Side-chain substitutions in a minibinder against a Clostridium TIGR01741 family protein

The target is a TIGR01741 family protein from Clostridium, or possibly one domain of it: MEKELDRLYNELVNHIVSMIPTGWKKIFFLGEVEKNKSTYNITFYFVDDNNFIQRAFDIPDKYNVSEEIFDDLLIEANDIMIKIYDCFIKNNQKNWVQMYWNVSEEGKFSVEFSYNENIFKEMIPSLREIVWAYTKFNYIPKDKYSKELLNEYISKN

The starting binder has the sequence: DDDLDIEEEIVTVGGREYVRLEVKYEPTKEMRRAAQRMARLARKTFAANPVFAESAAIAYLDLQNGALTPERYAEFLRHVREIFREAAAAS

The predicted pose of the binder on its target:
Amino acid sequence: MEKELDRLYNELVNHIVSMIPTGWKKIFFLGEVEKNKSTYNITFYFVDDNNFIQRAFDIPDKYNVSEEIFDDLLIEANDIMIKIYDCFIKNNQKNWVQMYWNVSEEGKFSVEFSYNENIFKEMIPSLREIVWAYTKFNYIPKDKYSKELLNEYISKN
Amino acid sequence: DDDLDIEEEIVTVGGREYVRLEVKYEPTKEMRRAAQRMARLARKTFAANPVFAESAAIAYLDLQNGALTPERYAEFLRHVREIFREAAAAS
């Protein structure tokens, strides 16, 4: 189990690194799996060489990367995450619903899991990403809609 | 329209009602691409219309859409079905 997980973690990290078309210092990753894999998704952010936090979904427009290629790479990243999820199931481990990992500026990998299924009833997907990025690495969304979602969340909590 | 079996479910998230879309069949590669594109676009630039910012996707993703007036809900569903129909036809 541990050797298989270590292989899968390395595969996922290397895959995400391959998706970043510029120099980077840090990576923050969130994966989510709902209802026996009925729904799952990934997102990530990275700190570029100028110390700006860049959002994965902005990569095609910002760096002129093909949208089709990028979406295929996201699908492949999701498939690796599901292999990690299946590894836990195969070994009778608890079924997590969120996987957070990061690579620090020093190059250290760390991974955390959440088992709080209620988050899917409490927050829509965009808000879960926004709140995660805000609370974990102080990212403030740039567009008006996302800022308003975050402000509404903060006012209620 | 009836070639693609997409089920709709009304769910409540954070006190608001959303539509969840679920594909009953194993998705094709093209359907997975369409779902990934919709998820990315929903997070990127549908901000001028909150309904589309939370667009739903295919079997691997269960995205919730914003609560809608009946008129906007019908328009949104028609748009989502067209996207998935185009993806299914391309597979």

All structures and binding effects described here are computed, and none has been measured.

The first design combines R37->G and R40->K in the binder's first helix. R37 forms a salt bridge with target E67, while R40 lies against target F57, E67 and F70 and pairs with E67 and D71. Next to the parent sequence, the variant is predicted to bind worse. It has no reliable docked position. Glycine removes a charge and tends to loosen a helix, and lysine lacks arginine's broad hydrogen-bonding group, so either could be responsible.

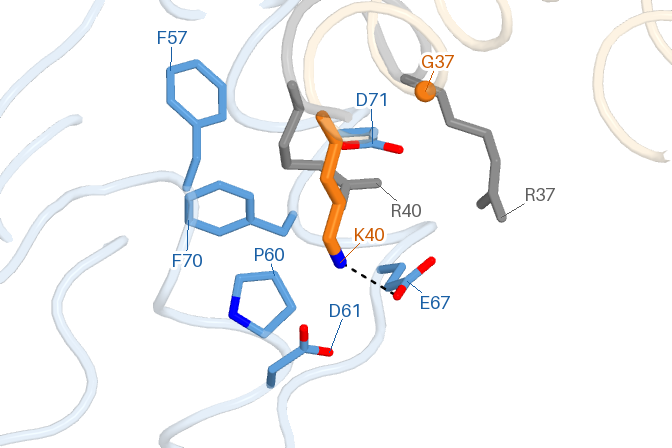
R37->G and R40->K near target F57, E67, F70 and D71, with old side chains in gray, new ones in orange and target residues in blue. Each close-up shows one of several predicted models, with close polar atoms joined by dashes; the text follows the consensus of the predictions, so the two can differ.

The next design makes R40->L and R43->L. Like R40, binder R43 rests on target F57, and it also forms a salt bridge with target E129. Predicted binding with the two leucines worsens, and the binder cannot be placed with confidence. Leucine could cover an aromatic ring, but it probably leaves the surrounding acidic groups without partners.

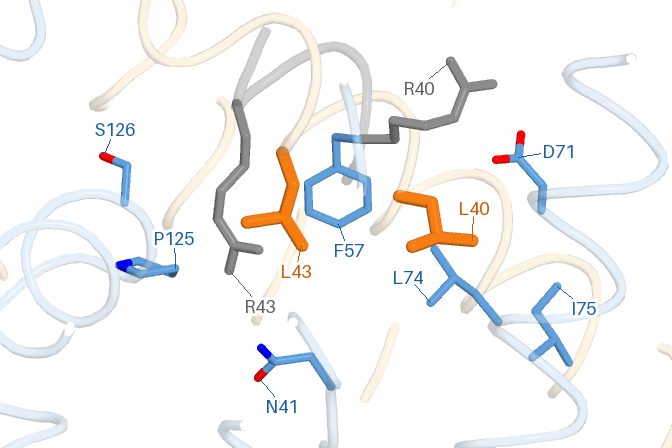
R40->L and R43->L with target F57, D71, L74 and I75.

R32->K is next paired with R40->E. Binder R32 lies on target I75 and pairs with D79, further along the target helix that R40 meets. With these substitutions, the binder is expected to grip the target less well. No dependable complex emerges. Lysine retains the charge at 32, so the likelier cause is a glutamate facing target E67 and D71.

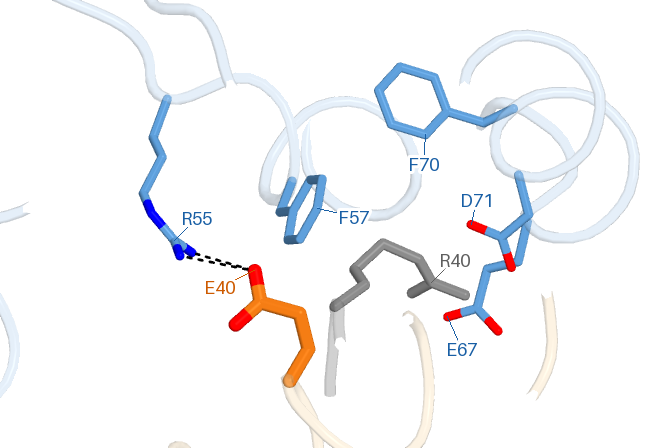
R40->E with target F57, E67, F70 and D71.

Y60->F and D62->R alter the binder's fourth strand. Y60 has no persistent target contact, and D62 sits near the like charge of target E34. The variant is predicted to preserve affinity, and the parent sequence is kept. F60 still makes no steady contact, while R62 settles against target T39. Binder R40 gains a hydrogen bond to the target F57 backbone but loses F70 and its salt bridge to E67, which now pairs with binder K44. Any benefit from removing the repulsion may be offset by such exchanges.

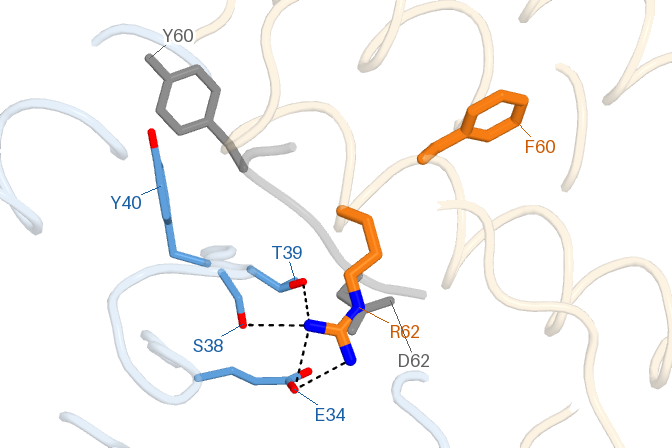
Y60->F and D62->R with target E34, S38, T39 and Y40.

Another design joins T12->I, at a first-strand residue that only grazes target K121, with R37->M, at the partner of target E67. The computed effect is to lower affinity. The binding arrangement becomes uncertain. Methionine has much of arginine's length but no charge, so loss of the salt bridge is a plausible cause, though I12 may contribute.

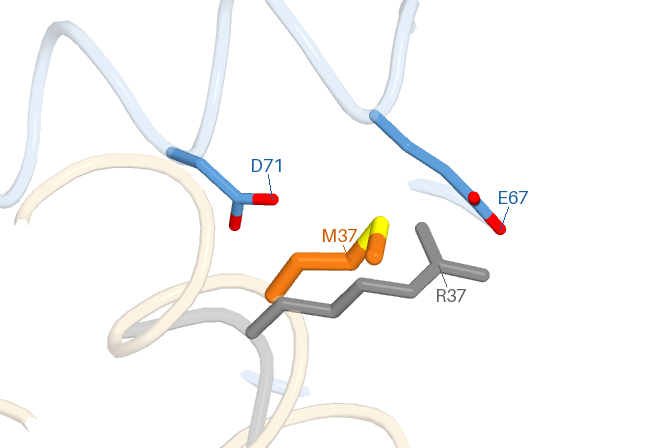
R37->M with target E67 and D71.

R37->F gives up the same arginine, this time alongside L61->M, where the binder's fourth strand touches target N41. When this pair is modelled, binding drops, again without a well-defined complex. Glycine, methionine and phenylalanine differ widely in shape, yet none can pair with target E67. This suggests that the starting binder uses the charge at 37, although each replacement has a companion substitution.

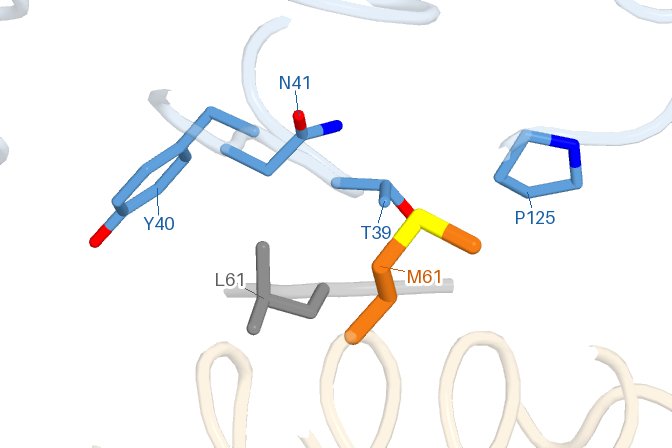
L61->M with target T39, Y40, N41 and P125.

P50->A and E54->R lie in the stretch after the binder's first helix. P50 rests on target Y145, and E54 contacts target I124 and S126, hydrogen bonding to both the side chain and backbone of the serine. Compared with the parent sequence, this variant is predicted to bind far better, and it becomes the new parent.

The binder shifts on the target. A50 only brushes target N41 and P125, and R54 makes slight contact with target Y40. Binder N49 now lies against target P125 and S126, and K44 gains a salt bridge to target E67, while R40 leaves F70. The new side chains do too little directly to explain the gain. Removing the rigid proline may let the backbone find a better fit, but the two substitutions are not separated here.

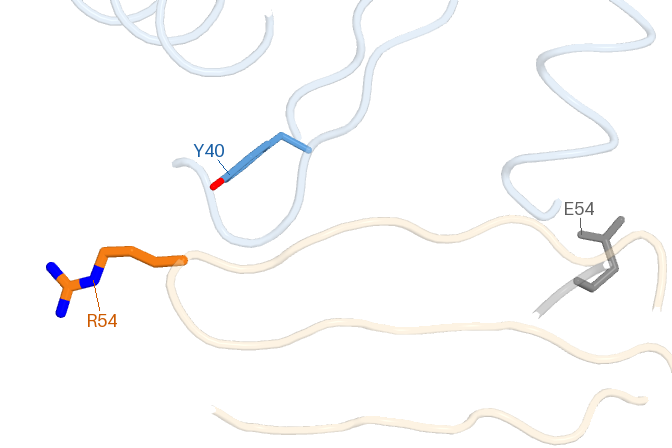
E54->R near target Y40, with the old binder laid onto the new pose.

In this new parent, Q36->E is combined with the reversion R54->E. Binder Q36 lies against target D71, L74 and I75, whereas R54 just reaches target Y40. Binding with this pair worsens sharply in the model, and no trustworthy docking remains. Glutamate is nearly the same shape as glutamine, so a negative charge beside target D71 is a likely difficulty. The reversion cannot be excluded on this evidence.

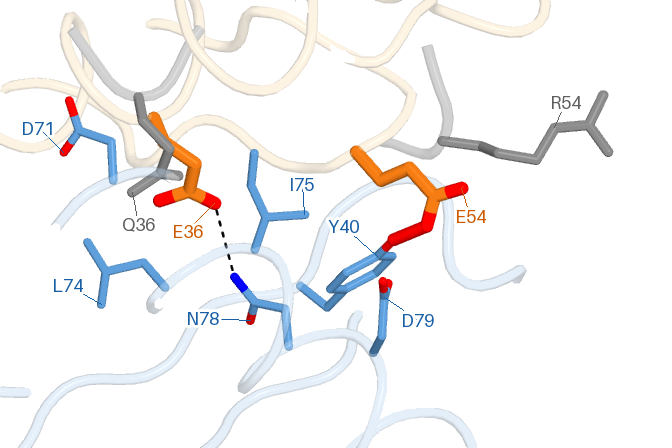
Q36->E and R54->E with target Y40, D71, L74 and I75.

R33->Y and R40->Q return to the helix arginines. Binder R33 forms salt bridges with target E68 and D72, and R40 lies along target E67 and pairs with D71. With both replaced, the binder is predicted to grip the target far more weakly. Its position is unresolved. The new residues can donate hydrogen bonds, but neutral donors probably compensate poorly for lost cations on so acidic a surface.

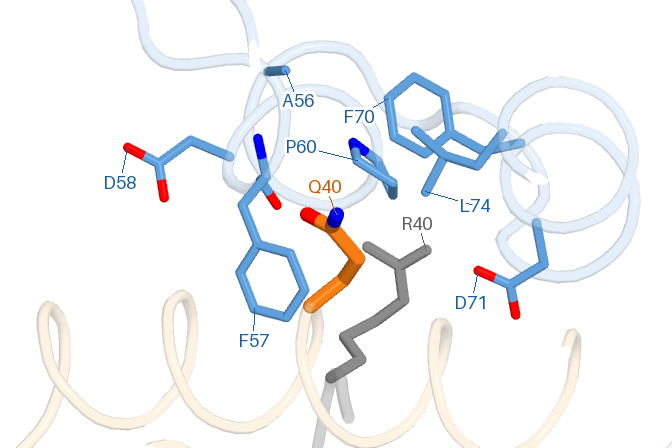
R40->Q with target F57, F70, D71 and L74, the variant laid onto the earlier design's pose.

The following design carries F46->Y and N49->F. F46, late in the binder's first helix, skims target Y145, and the loop residue N49 lies on target P125 and S126. This variant is classed by the calculation as affinity-preserving and is not carried forward. Y46 has no lasting contact, while F49 covers the same residues as the asparagine. The site seems to have room for an aromatic ring without clearly rewarding it.

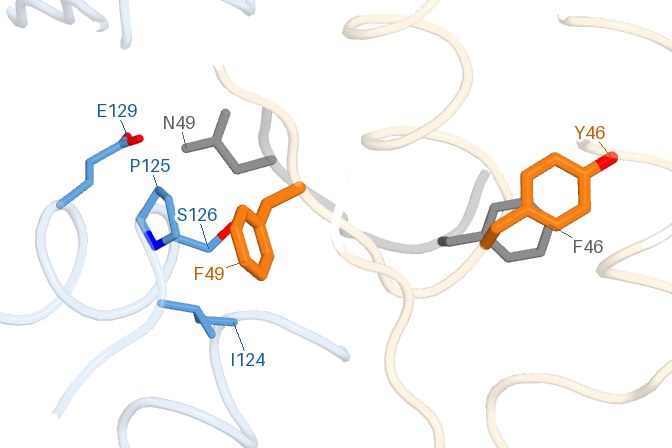
F46->Y and N49->F with target I124, P125, S126 and E129.

F46->I changes that lightly engaged phenylalanine again, now with Y60->L. In the shifted complex, binder Y60 lies across target I124 and P125. Together the substitutions reduce the expected affinity. I46 still skims target Y145, but L60 retains only I124. Aromatic rings stack well on proline, so losing P125 may account for the decline, although isoleucine could also disturb the binder's helix.

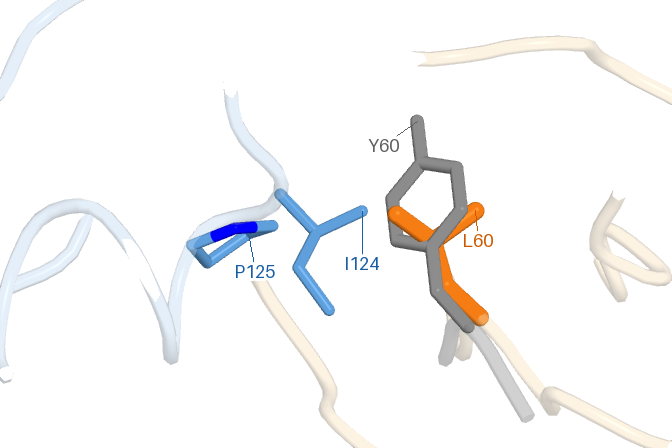
Y60->L with target I124 and P125.

Q36->T and Y60->K affect separate patches, with Q36 on target D71, L74 and I75 and Y60 on target I124 and P125. Modelled binding falls steeply, and the complex is no longer placed reliably. Threonine is short and less suited to a helix, while lysine brings charge to a nonpolar patch. Either change, or both, could weaken the fit.

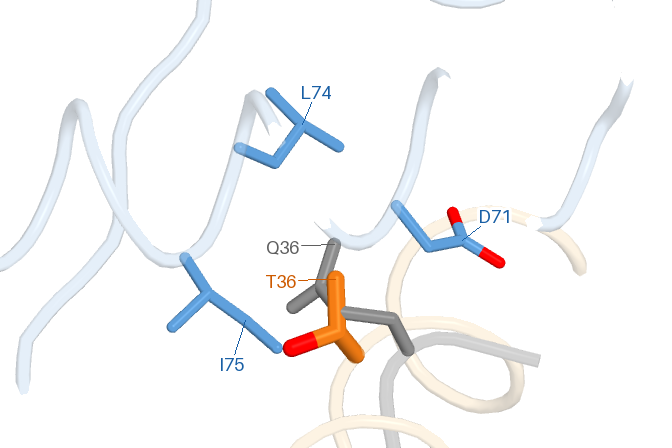
Q36->T with target D71, L74 and I75.

Next come R32->N and A47->N. Binder R32 contacts target I75 and pairs with D79, and A47, just past the helix, sits against target Y145. Relative to the parent sequence, the variant is predicted to bind far worse. No clear binding mode is found. A short polar residue at 32 may cover I75 poorly, and asparagine at 47 may crowd a space suited to alanine.

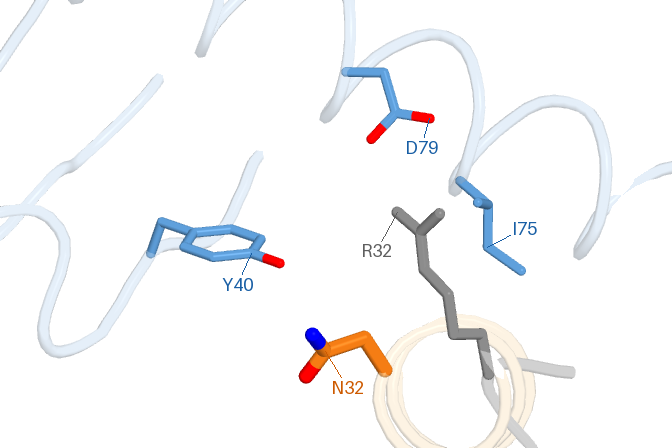
R32->N with target Y40, I75 and D79, the variant laid onto the earlier design's pose.

R32->L replaces the same neighbor of target I75 and D79, together with A53->S in the binder's third strand, where alanine lightly touches target S38, T39 and Y40. Predicted binding with this pair improves, and the design becomes the parent sequence.

L32 keeps the contact with I75 without the salt bridge, and S53 makes a backbone hydrogen bond to target Y40. Binder A47 and N49 gain backbone hydrogen bonds to target S126, and K44 reaches target F57, though R33 loses target E68. The charge at 32 thus appears dispensable. The gain may reflect better seating of the loop and strand, but cannot be assigned to either substitution alone.

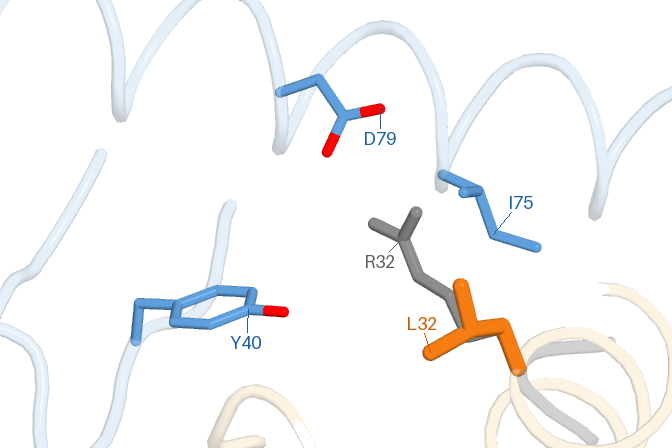
R32->L with target Y40, I75 and D79.

R43->K and A48->G are then made in this background. Binder R43 rests on target F57, and A48 is at the edge of target S126. With these changes, the binder's computed grip on the target is far worse. K43 still meets F57 and G48 still grazes S126. However, binder A47 and N49 lose their backbone hydrogen bonds to S126, and N49 loses its bond to target E129. New bonds from binder R40 and S53 to the backbones of target F57 and S38 evidently do not compensate. Glycine may make the loop too flexible, although lysine could also alter how the helix sits.

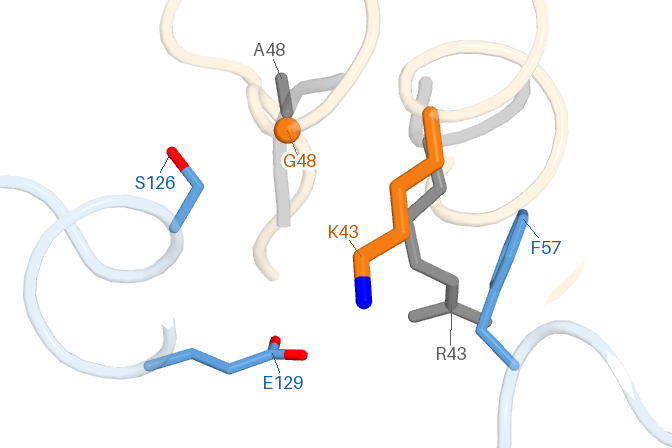
R43->K and A48->G with target F57, S126 and E129.

R33->K accompanies R54->E in the next design. Binder R33 lies against target D72 and pairs with it, and R54 has only marginal contact with target Y40. The variant is scored as preserving predicted affinity, so the parent sequence stands. K33 keeps the salt bridge, and E54 is as peripheral as the arginine. Binder L32 loses target I75, while R40 gains a bond to the target F57 backbone. Either cation seems adequate at 33, and the tolerance of E54 points toward Q36->E as the cause of the earlier large loss.

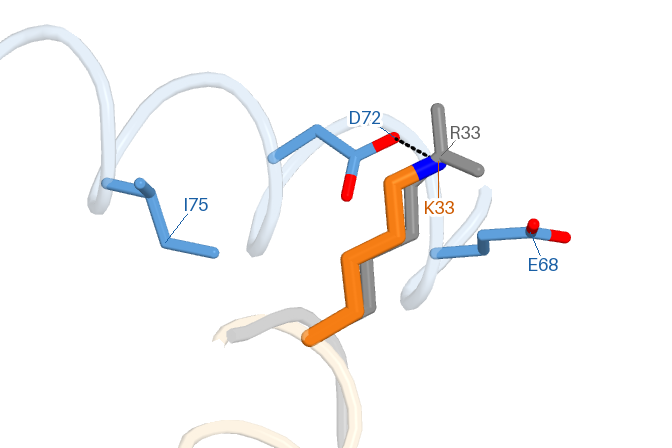
R33->K with target E68, D72 and I75.

L32->R and R54->E restore starting residues at the binder's contact with target I75 and its glancing contact with target Y40. The pair leaves computed affinity about unchanged and is not adopted. R32 touches I75 and recovers the salt bridge to target D79, while E54 stays at the margin. This design differs from the start only by P50->A and A53->S, which suggests that those two supply most of the accumulated gain.

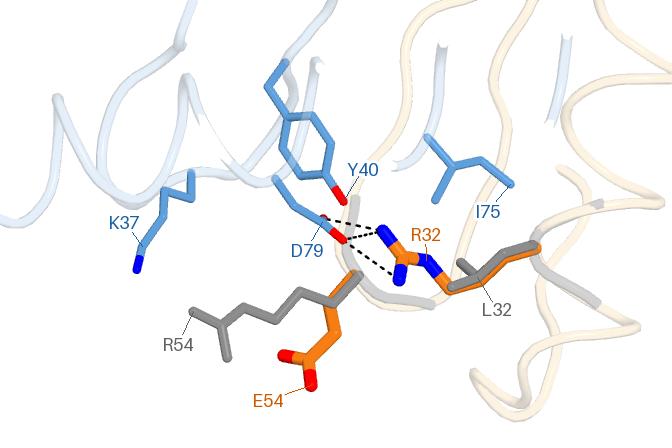
L32->R and R54->E with target K37, Y40, I75 and D79.

The best design overall carries R32->L, P50->A, A53->S and E54->R. It has a confidently modelled interface and is predicted to bind far better than the starting binder. Its sequence is: DDDLDIEEEIVTVGGREYVRLEVKYEPTKEMLRAAQRMARLARKTFAANAVFSRSAAIAYLDLQNGALTPERYAEFLRHVREIFREAAAAS

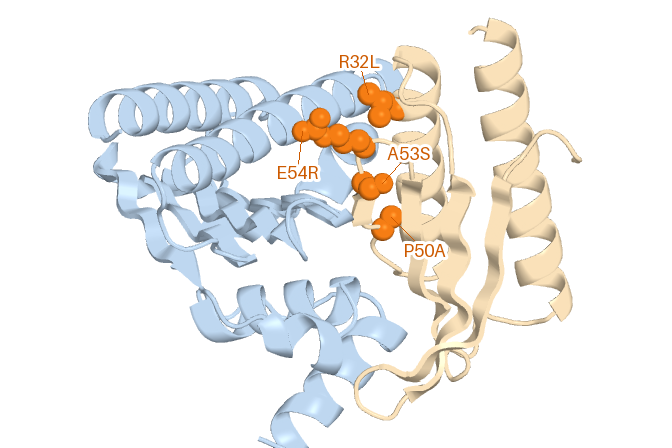
The final complex, with the target in pale blue, the binder in pale orange and the side chains that differ from the start as orange spheres.

The predictions favor a positively charged binder helix against the target's acidic face. Arginine is preferred at 40, beside target F57, E67 and D71, supported by R43 on F57 and K44 pairing with target D61 and E67. Position 33 accepts arginine or lysine for target D72, and position 36 favors glutamine against target D71 and I75. Position 32 accepts leucine or arginine, both able to reach I75.

Beyond the helix, the models favor a loop whose backbone at 47 and 49 bonds to target S126, alanine at 50, and a strand in which F52 and S53 hydrogen bond to target Y40. An aromatic residue at 60 suits target I124 and P125, and binder V13 and Y18 also cover I124. Position 54 tolerates either charge. The changes to avoid, all inferred from paired substitutions, are acidic residues at 36 or 40, removal of the helix's central positive charges, short polar residues at 32 or 36, a nonaromatic residue at 60, and glycine at 48 together with lysine at 43.